# Designing an antibody Fv against the H-NS histone family protein of Acinetobacter baumannii

Target sequence: MSLDAAKEQVQELSINDLLDLQLFIDEVIQVKKDEAINDAIKPLQELADKLHISLDEILGKNKPKRSGGRTPKSELKVTHRSKTNPELVWSGRGNRPKWLRDELEKGANLDDFKV

Starting heavy (HC) and light (LC) variable domains, each numbered sequentially: VH: QVQLTESGPGLVAPSQSLSITCTVSGFSLTVSLIHWVRQPPGKGLEWLVVIDGPDTPSYNSALKSRLSISKDNSKSQVFLKMNSLQTDDTAMYYCARGYAPAYWGQGTTLTVSS VL: DIELTQSPATLSVTPGDSVSLSCRASQSVGNKLHWYQQKSHESPRLLIKYASTLESGIPSRFSGSGSGTDFTLSINSVETEDFGMYFCQQRNKMPYTFGGGTKLEIK

In silico complex, binder last:
Amino acid sequence: MSLDAAKEQVQELSINDLLDLQLFIDEVIQVKKDEAINDAIKPLQELADKLHISLDEILGKNKPKRSGGRTPKSELKVTHRSKTNPELVWSGRGNRPKWLRDELEKGANLDDFKV
Amino acid sequence: QVQLTESGPGLVAPSQSLSITCTVSGFSLTVSLIHWVRQPPGKGLEWLVVIDGPDTPSYNSALKSRLSISKDNSKSQVFLKMNSLQTDDTAMYYCARGYAPAYWGQGTTLTVSS
Amino acid sequence: DIELTQSPATLSVTPGDSVSLSCRASQSVGNKLHWYQQKSHESPRLLIKYASTLESGIPSRFSGSGSGTDFTLSINSVETEDFGMYFCQQRNKMPYTFGGGTKLEIK
């Protein structure tokens, strides 16, 4: 459907339907933005995986500290801990860390690591 | 007239997968966006995913590796799958139509316990 | 992720009181801030969309204001049916996030 055809059709809508359509359009824009970002990031993530580095390193971010709002270990409330490496912890919130995902894929239960 | 109804397994053992269905009526999935949102007992709401009319999904990045959404427009159904379930996935799971106008289902409870 | 901080955590009032609930975002969300009510054992109900637009069917005693990072839900003359939880949600940037909630309870 062309933009001109869409413009013709929306002029036939009631005021309430136009207001609802405006909100619907905003939601569609968010989905399209997310899709575009994911499409742009995908080849960079594949490169990072091949090189065994993070996406942040590909994007040129310095790494004395992890980005993305991570808190130093001493400041986190730890709810889960690795049995083989006590430095590997998780607060129970957000993405499950790779050490934990790997254990769960091997058949371990999340409760096995609860502190 | 507009209704969304979630259905799911209720109780699931750890490490298994969740599969829940949102059945809708009173509107078309081809021109609507459907969200999944969950709520652990006594806690707040967590947005999981949205799927648009053309079947394009947008996932919460924190859960993206474990989530999959799809739909069948002819059956008026939206399907949510989540892999590698653990006890912290215990929650009420809601499907909701976005704006214009917004509607929520009554939710379906998932308990993950051995 | 955009964090939404709601205050107070609990608000005890007598029916007829007027109240204001606060939601603060960790970064600007423009006007893409929405308010929900959730009564015990019910699903969330949209009250206010885009900071200040009243959803159809919601009583006019509810109103919303603010933009950017600071938002307020106001209830003029609280009624007994208004007690429950109130959540704000931002839809400016994925992942969409909710505040921790404010419990409105009878004094």

Every structure and binding outcome described here is computed, not measured.

## LC p.Met94Tyr

LC Met94, in CDR-L3, rests against the target's Gln30, Val31 and Asp34. Adding p.Met94Tyr should make binding much weaker, so the starting design remains the running best.

The variant cannot be placed on the target with confidence, which leaves no new contacts to inspect. Methionine bends to fit an uneven surface, and a rigid aromatic ring may be unable to follow it.

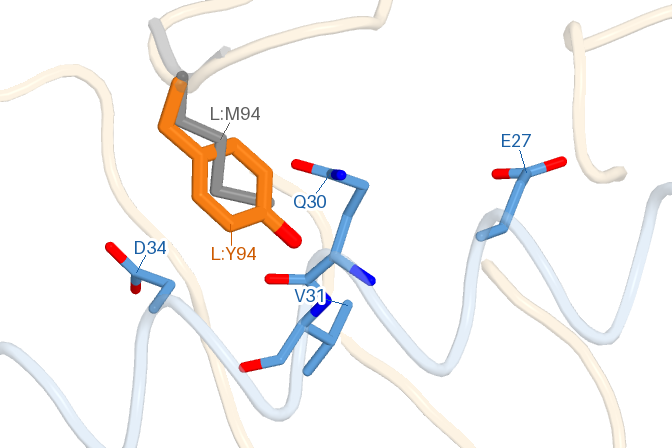
LC p.Met94Tyr overlaid on the earlier pose near target Glu27, Gln30, Val31 and Asp34, with the old side chain gray, the new one orange and target residues blue. The close-ups each come from a single predicted structure, whose polar contacts are dashed; the text follows the consensus of the predictions, so the two can differ.

## LC p.Tyr50Ile

LC Tyr50, in CDR-L2, lies against target Leu23 and hydrogen-bonds to Asp26. Engagement of the target by the p.Tyr50Ile variant is predicted to wane sharply, and the replacement is dropped.

Again, no reliable pose emerges. Tyrosine offers a flat face to a leucine and a hydroxyl to a carboxylate. Isoleucine is hydrophobic, but its side chain has neither feature, which probably matters here.

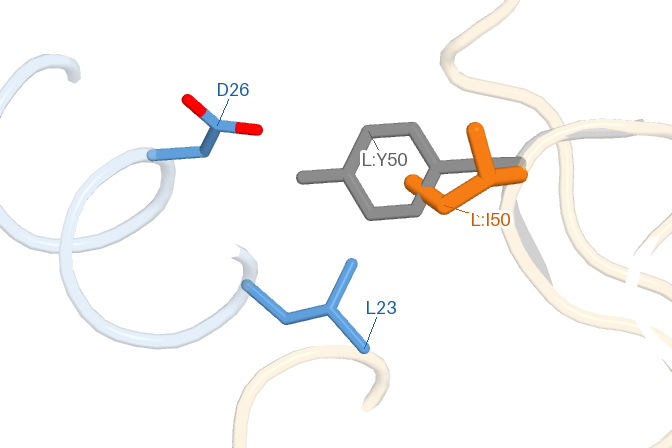
LC p.Tyr50Ile overlaid on the earlier pose near target Leu23 and Asp26.

## HC p.Ser58Arg

HC Ser58, in CDR-H2, touches target Asp34 and hydrogen-bonds to it. The predicted verdict on p.Ser58Arg is strongly destabilizing for binding, and serine stays.

The modelled complex is too uncertain to read. Arginine complements aspartate in charge, but a salt bridge also needs the right spacing. Where a serine already reaches its partner, such a long side chain may have nowhere to go.

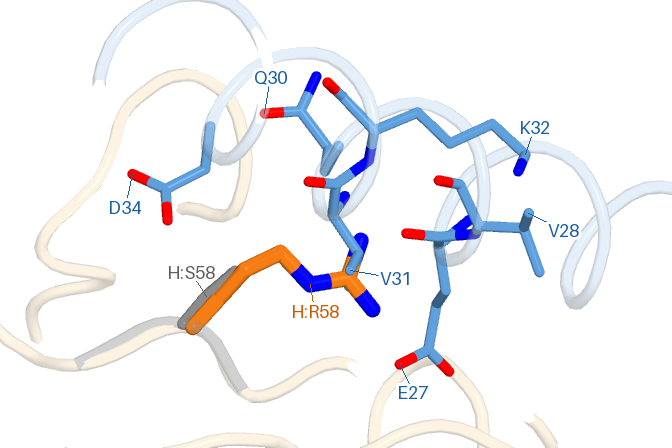
HC p.Ser58Arg overlaid on the earlier pose near target Gln30, Val31 and Asp34.

## HC p.Thr56Asn, HC p.Ala100Tyr and LC p.Arg91Tyr

HC Thr56 contacts target Val31 and Glu35, HC Ala100 sits against Asp20, and LC Arg91 forms a salt bridge with Glu27. Adding all three replacements should make binding far weaker, and none is kept.

No dependable pose is found. Crowding near Asp20 and loss of the salt bridge are both plausible causes, but a combined variant cannot tell us which replacement is responsible.

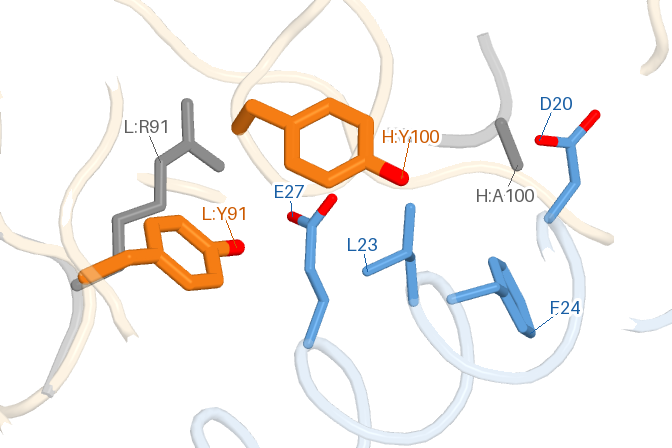
LC p.Arg91Tyr and HC p.Ala100Tyr overlaid on the earlier pose near target Asp20, Leu23, Phe24 and Glu27.

## HC p.Ala100Gly

This replacement removes the methyl group of HC Ala100, the CDR-H3 residue that meets target Asp20. Engagement is predicted to intensify, and the variant becomes the running best.

Gly100 only grazes Asp20. Elsewhere, LC Tyr50 gains contact with target Gln22, while LC Glu55 comes near Asp20, an unfavorable pairing of like charges. A smaller, more flexible residue may let the Fv settle more closely against the helical target surface.

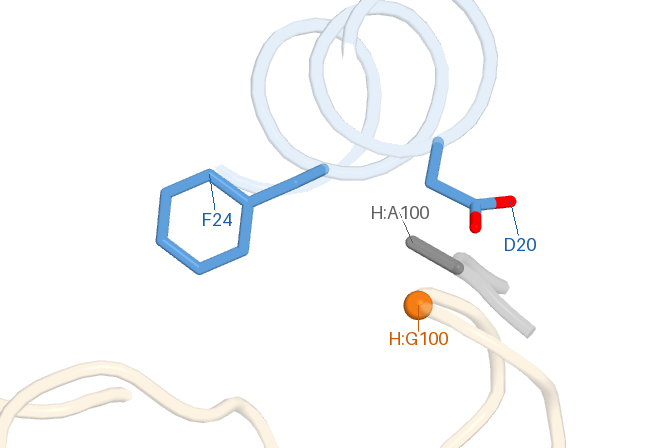
HC p.Ala100Gly beside target Asp20 and Phe24.

## HC p.Ser58His

Histidine now replaces HC Ser58, the hydrogen-bond partner of target Asp34. The computed verdict is destabilizing for binding, and the running best is unchanged.

His58 keeps a bond to Asp34 and reaches Val31 and Glu35, while HC Leu33 also gains contact with Val31. However, HC Asp52 and Thr56 lose Val31, and HC Tyr99 loses target Phe24. The ring seems to win its contacts by displacing others, so always look beyond the replaced residue.

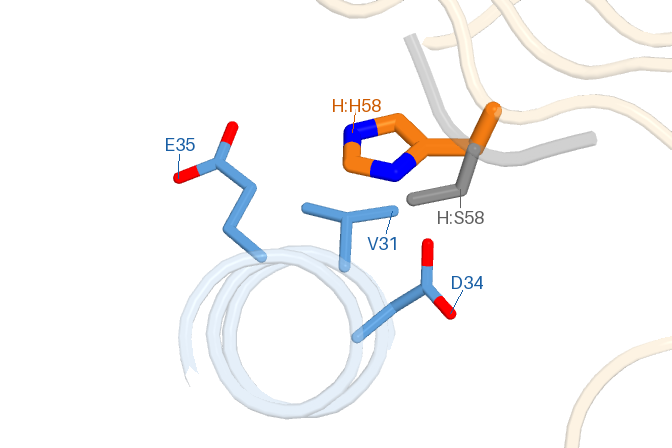
HC p.Ser58His beside target Val31, Asp34 and Glu35.

## LC p.Thr53Val

LC Thr53, in CDR-L2, makes only glancing contact with target Leu19. Adding p.Thr53Val should leave binding about the same, and it is not carried forward.

Valine is just as marginal a neighbor, probably too distant for its hydrophobicity to help. Target Gln30 exchanges a hydrogen bond to the LC Asn92 backbone for bonds to the LC Arg91 backbone and LC Tyr96, with no evident net benefit.

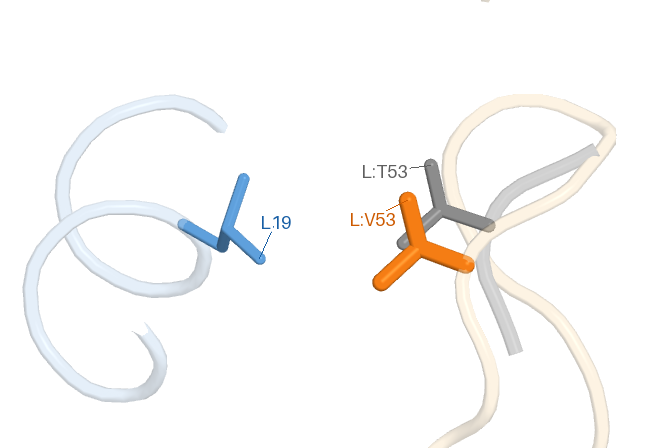
LC p.Thr53Val beside target Leu19.

## LC p.Lys32His

LC Lys32, in CDR-L1, brushes target Asp26. Engagement by the p.Lys32His variant is expected to persist essentially unchanged, so lysine stays.

Histidine also scarcely reaches Asp26. The lysine forms no salt bridge in this pose, which may explain why giving up its charge costs so little.

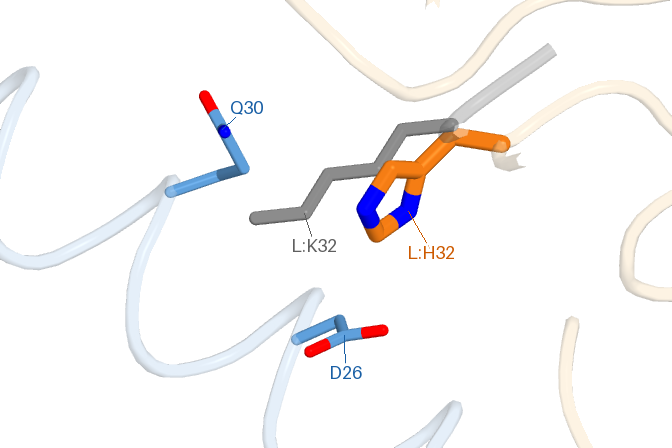
LC p.Lys32His beside target Asp26 and Gln30.

## HC p.Tyr99Gly

HC Tyr99, in CDR-H3, lies against target Leu23, Phe24 and Glu27. For p.Tyr99Gly, the predicted verdict is stabilizing for binding. It joins p.Ala100Gly in the running best.

The ring's packing disappears, and Gly99 hydrogen-bonds to Glu27 through its backbone. Contacts alone do not explain the gain, since the starting design also had such a bond. Perhaps this loop approaches the target more easily without a bulky side chain.

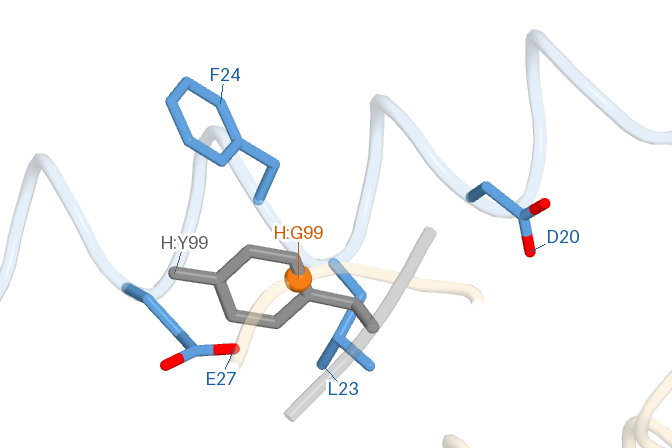
HC p.Tyr99Gly, with the old binder overlaid on the new pose, near target Asp20, Leu23, Phe24 and Glu27.

## HC p.Gly98Tyr, LC p.Arg91Ile and LC p.Asn92Trp

HC Gly98 just reaches target Glu27, LC Arg91 forms a salt bridge with that same glutamate, and the LC Asn92 backbone hydrogen-bonds to Gln30. Adding these replacements should make binding much weaker, and all are discarded.

Tyr98 only skims Glu27, Ile91 only skims Gln30, and Trp92 finds no stable partner. LC Tyr50 loses its contacts with Gln22, although HC Gln86 gains a bond to the backbone of target Leu110. Trading polar bonds for bulk that scarcely packs is a likely problem, but the individual effects cannot be separated.

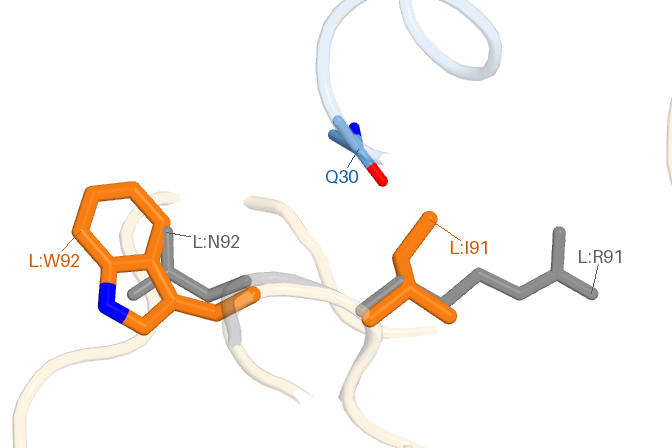
LC p.Arg91Ile and p.Asn92Trp, with the old binder overlaid on the new pose, near target Gln30.

## HC p.Thr56Ile

HC Thr56, in CDR-H2, rests on target Val31 and Glu35. Engagement by the p.Thr56Ile variant is predicted to hold about steady, and threonine is retained.

Isoleucine touches the same residues. Both side chains branch at the beta carbon, so shape may matter more here than the hydroxyl.

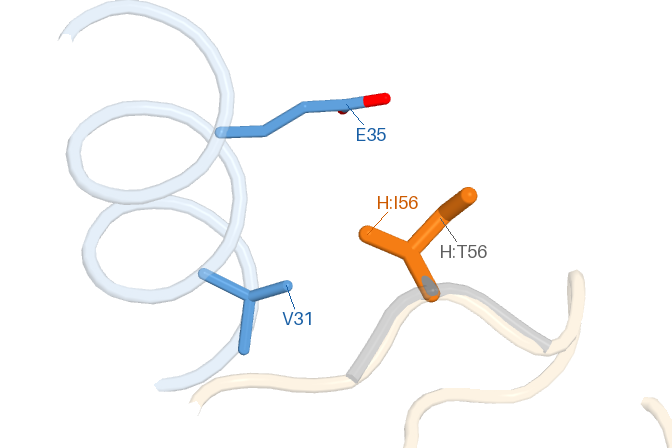
HC p.Thr56Ile, with the old binder overlaid on the new pose, near target Val31 and Glu35.

## HC p.Gly100Glu

In the running best, HC Gly100 lightly touches target Asp20 and Leu23. The modelled verdict on p.Gly100Glu is strongly destabilizing for binding, so glycine remains.

The variant has no trustworthy pose. Glutamate adds bulk where even alanine fares worse than glycine, and it would bring negative charge toward Asp20. Crowding and repulsion could both contribute.

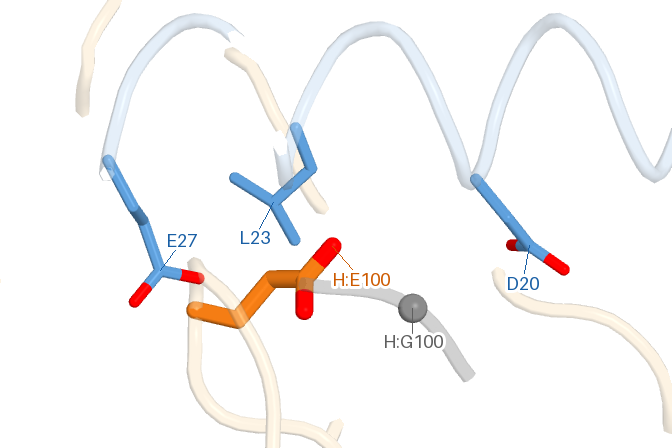
HC p.Gly100Glu overlaid on the earlier pose near target Asp20, Leu23 and Glu27.

## HC p.Pro101Gly, LC p.Arg91Gln and LC p.Asn92Glu

HC Pro101 sits against target Asp20, LC Arg91 pairs with Glu27, and LC Asn92 bonds to Gln30 through its backbone. Adding the three replacements should make binding tighter, and all enter the running best.

The Gly101 backbone now hydrogen-bonds to Asp20, plausibly using the amide hydrogen that proline lacks. Gln91 touches and hydrogen-bonds to Glu27, Glu92 preserves the backbone bond to Gln30, and LC Lys49 gains contact with Leu23. The credit belongs to the set, though it shows that a design can improve without the Glu27 salt bridge.

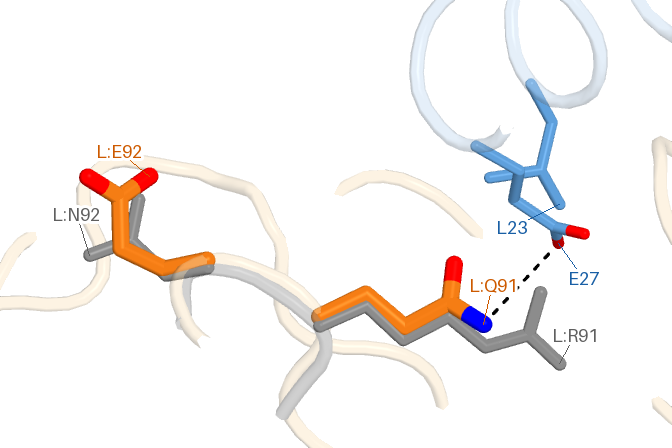
LC p.Arg91Gln and p.Asn92Glu, shown with target Leu23 and Glu27.

## HC p.Ser58Tyr

HC Ser58 still touches and hydrogen-bonds to target Asp34. Engagement by the p.Ser58Tyr variant is predicted to fall off steeply, and it is set aside.

Tyr58 spreads over Gln30, Val31 and Asp34 without that bond, and the pose shifts. LC Lys32, Lys49 and Tyr50 gain polar links to target Asp26, Asn16 and the Leu19 backbone, respectively. But HC Asp52 loses Val31, and HC Gly100 and Gly101 lose their backbone bonds to Asp20. As with arginine and histidine, the side chain appears too large for this site.

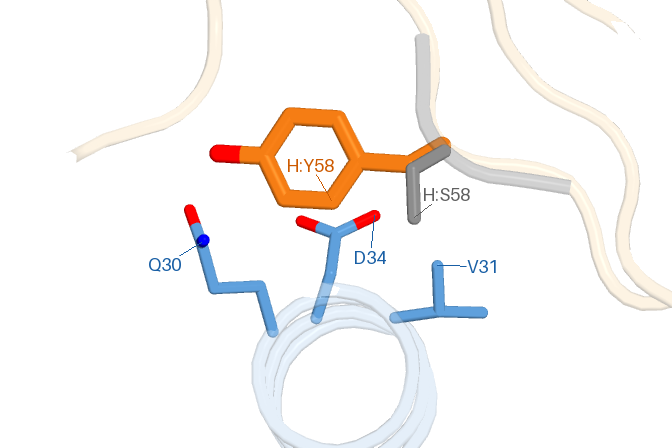
HC p.Ser58Tyr, with the old binder overlaid on the new pose, near target Gln30, Val31 and Asp34.

## HC p.Gly99Arg

HC Gly99 holds target Glu27 through a backbone hydrogen bond. The computed verdict on p.Gly99Arg is strongly destabilizing for binding, and the running best stands.

Arg99 keeps that bond and touches Leu23, but forms no salt bridge. HC Gly100 and Gly101 lose their bonds to Asp20, and LC Lys49 loses target Leu19. Like tyrosine, arginine may prop the loop away from the target.

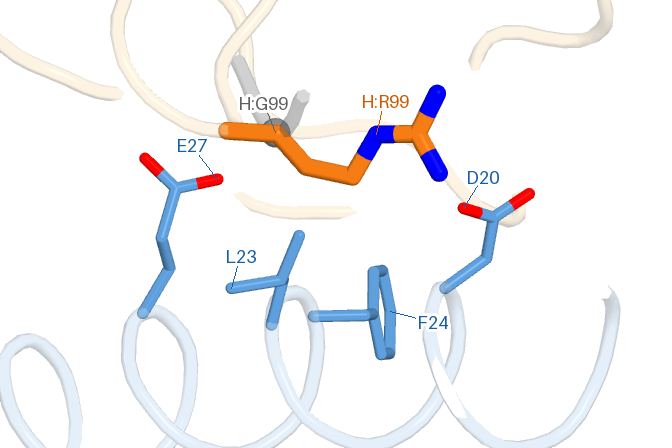
HC p.Gly99Arg, with the old binder overlaid on the new pose, near target Asp20, Leu23, Phe24 and Glu27.

## HC p.Leu33Trp, HC p.Gly100Leu and LC p.Tyr50Ile

HC Leu33, in CDR-H1, contacts target Phe24 and Glu27, and HC Gly100 bonds backbone to backbone with Asp20. LC Tyr50 lies across Gln22, Leu23 and Asp26, hydrogen-bonding to Asp26 and the Gln22 backbone. Adding these replacements should make binding far weaker, and none is adopted.

No convincing pose results. LC p.Tyr50Ile was already damaging alone, and leucine probably crowds position 100, so we learn little about Trp33 itself.

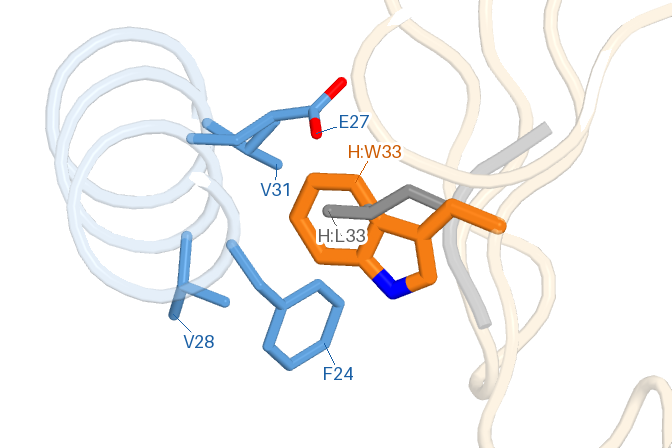
HC p.Leu33Trp beside target Phe24, Glu27, Val28 and Val31.

## What the predictions favor

The best design overall carries HC p.Tyr99Gly, p.Ala100Gly and p.Pro101Gly with LC p.Arg91Gln and p.Asn92Glu. It is predicted to bind far better than the start, with a confidently modelled interface.

Final sequence: VH: QVQLTESGPGLVAPSQSLSITCTVSGFSLTVSLIHWVRQPPGKGLEWLVVIDGPDTPSYNSALKSRLSISKDNSKSQVFLKMNSLQTDDTAMYYCARGGGGAYWGQGTTLTVSS VL: DIELTQSPATLSVTPGDSVSLSCRASQSVGNKLHWYQQKSHESPRLLIKYASTLESGIPSRFSGSGSGTDFTLSINSVETEDFGMYFCQQQEKMPYTFGGGTKLEIK

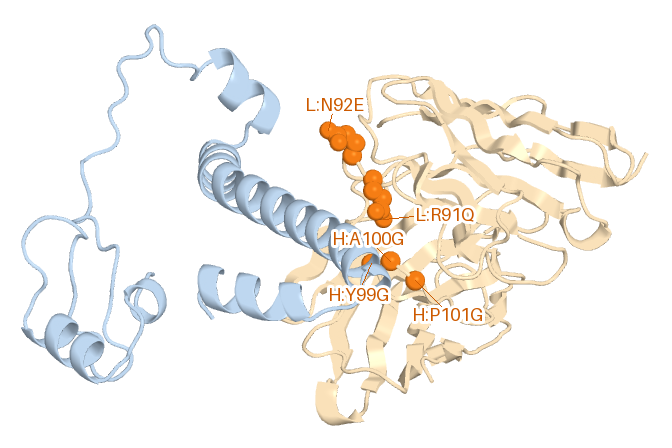
The final complex, with the target pale blue, the binder pale orange and side chains that differ from the start as orange spheres.

The target offers a helical surface on which acidic Asp20, Asp26, Glu27 and Asp34 are interspersed with hydrophobic Leu19, Leu23, Phe24 and Val31. The predictions favor glycines at HC 99 to 101, whose backbone bonds to Glu27 and Asp20. They also favor a small hydrogen-bonding residue at HC 58 for Asp34, tyrosine at LC 50 for Gln22, Leu23 and Asp26, and flexible methionine at LC 94 across Gln30, Val31 and Asp34.

In the final model, Glu27 has further polar partners in HC His35 and LC Gln91, HC Leu33 covers Phe24, and LC Lys49 forms a salt bridge with Asp20. HC 56, LC 32 and LC 53 tolerate the replacements tried singly, without gain.

The predictions argue against bulk at HC 58, 99 and 100, against replacing LC Tyr50 with isoleucine or LC Met94 with tyrosine, and against adding arginine simply because the surface is acidic. This target appears to favor a close fit and well-placed hydrogen bonds over larger side chains.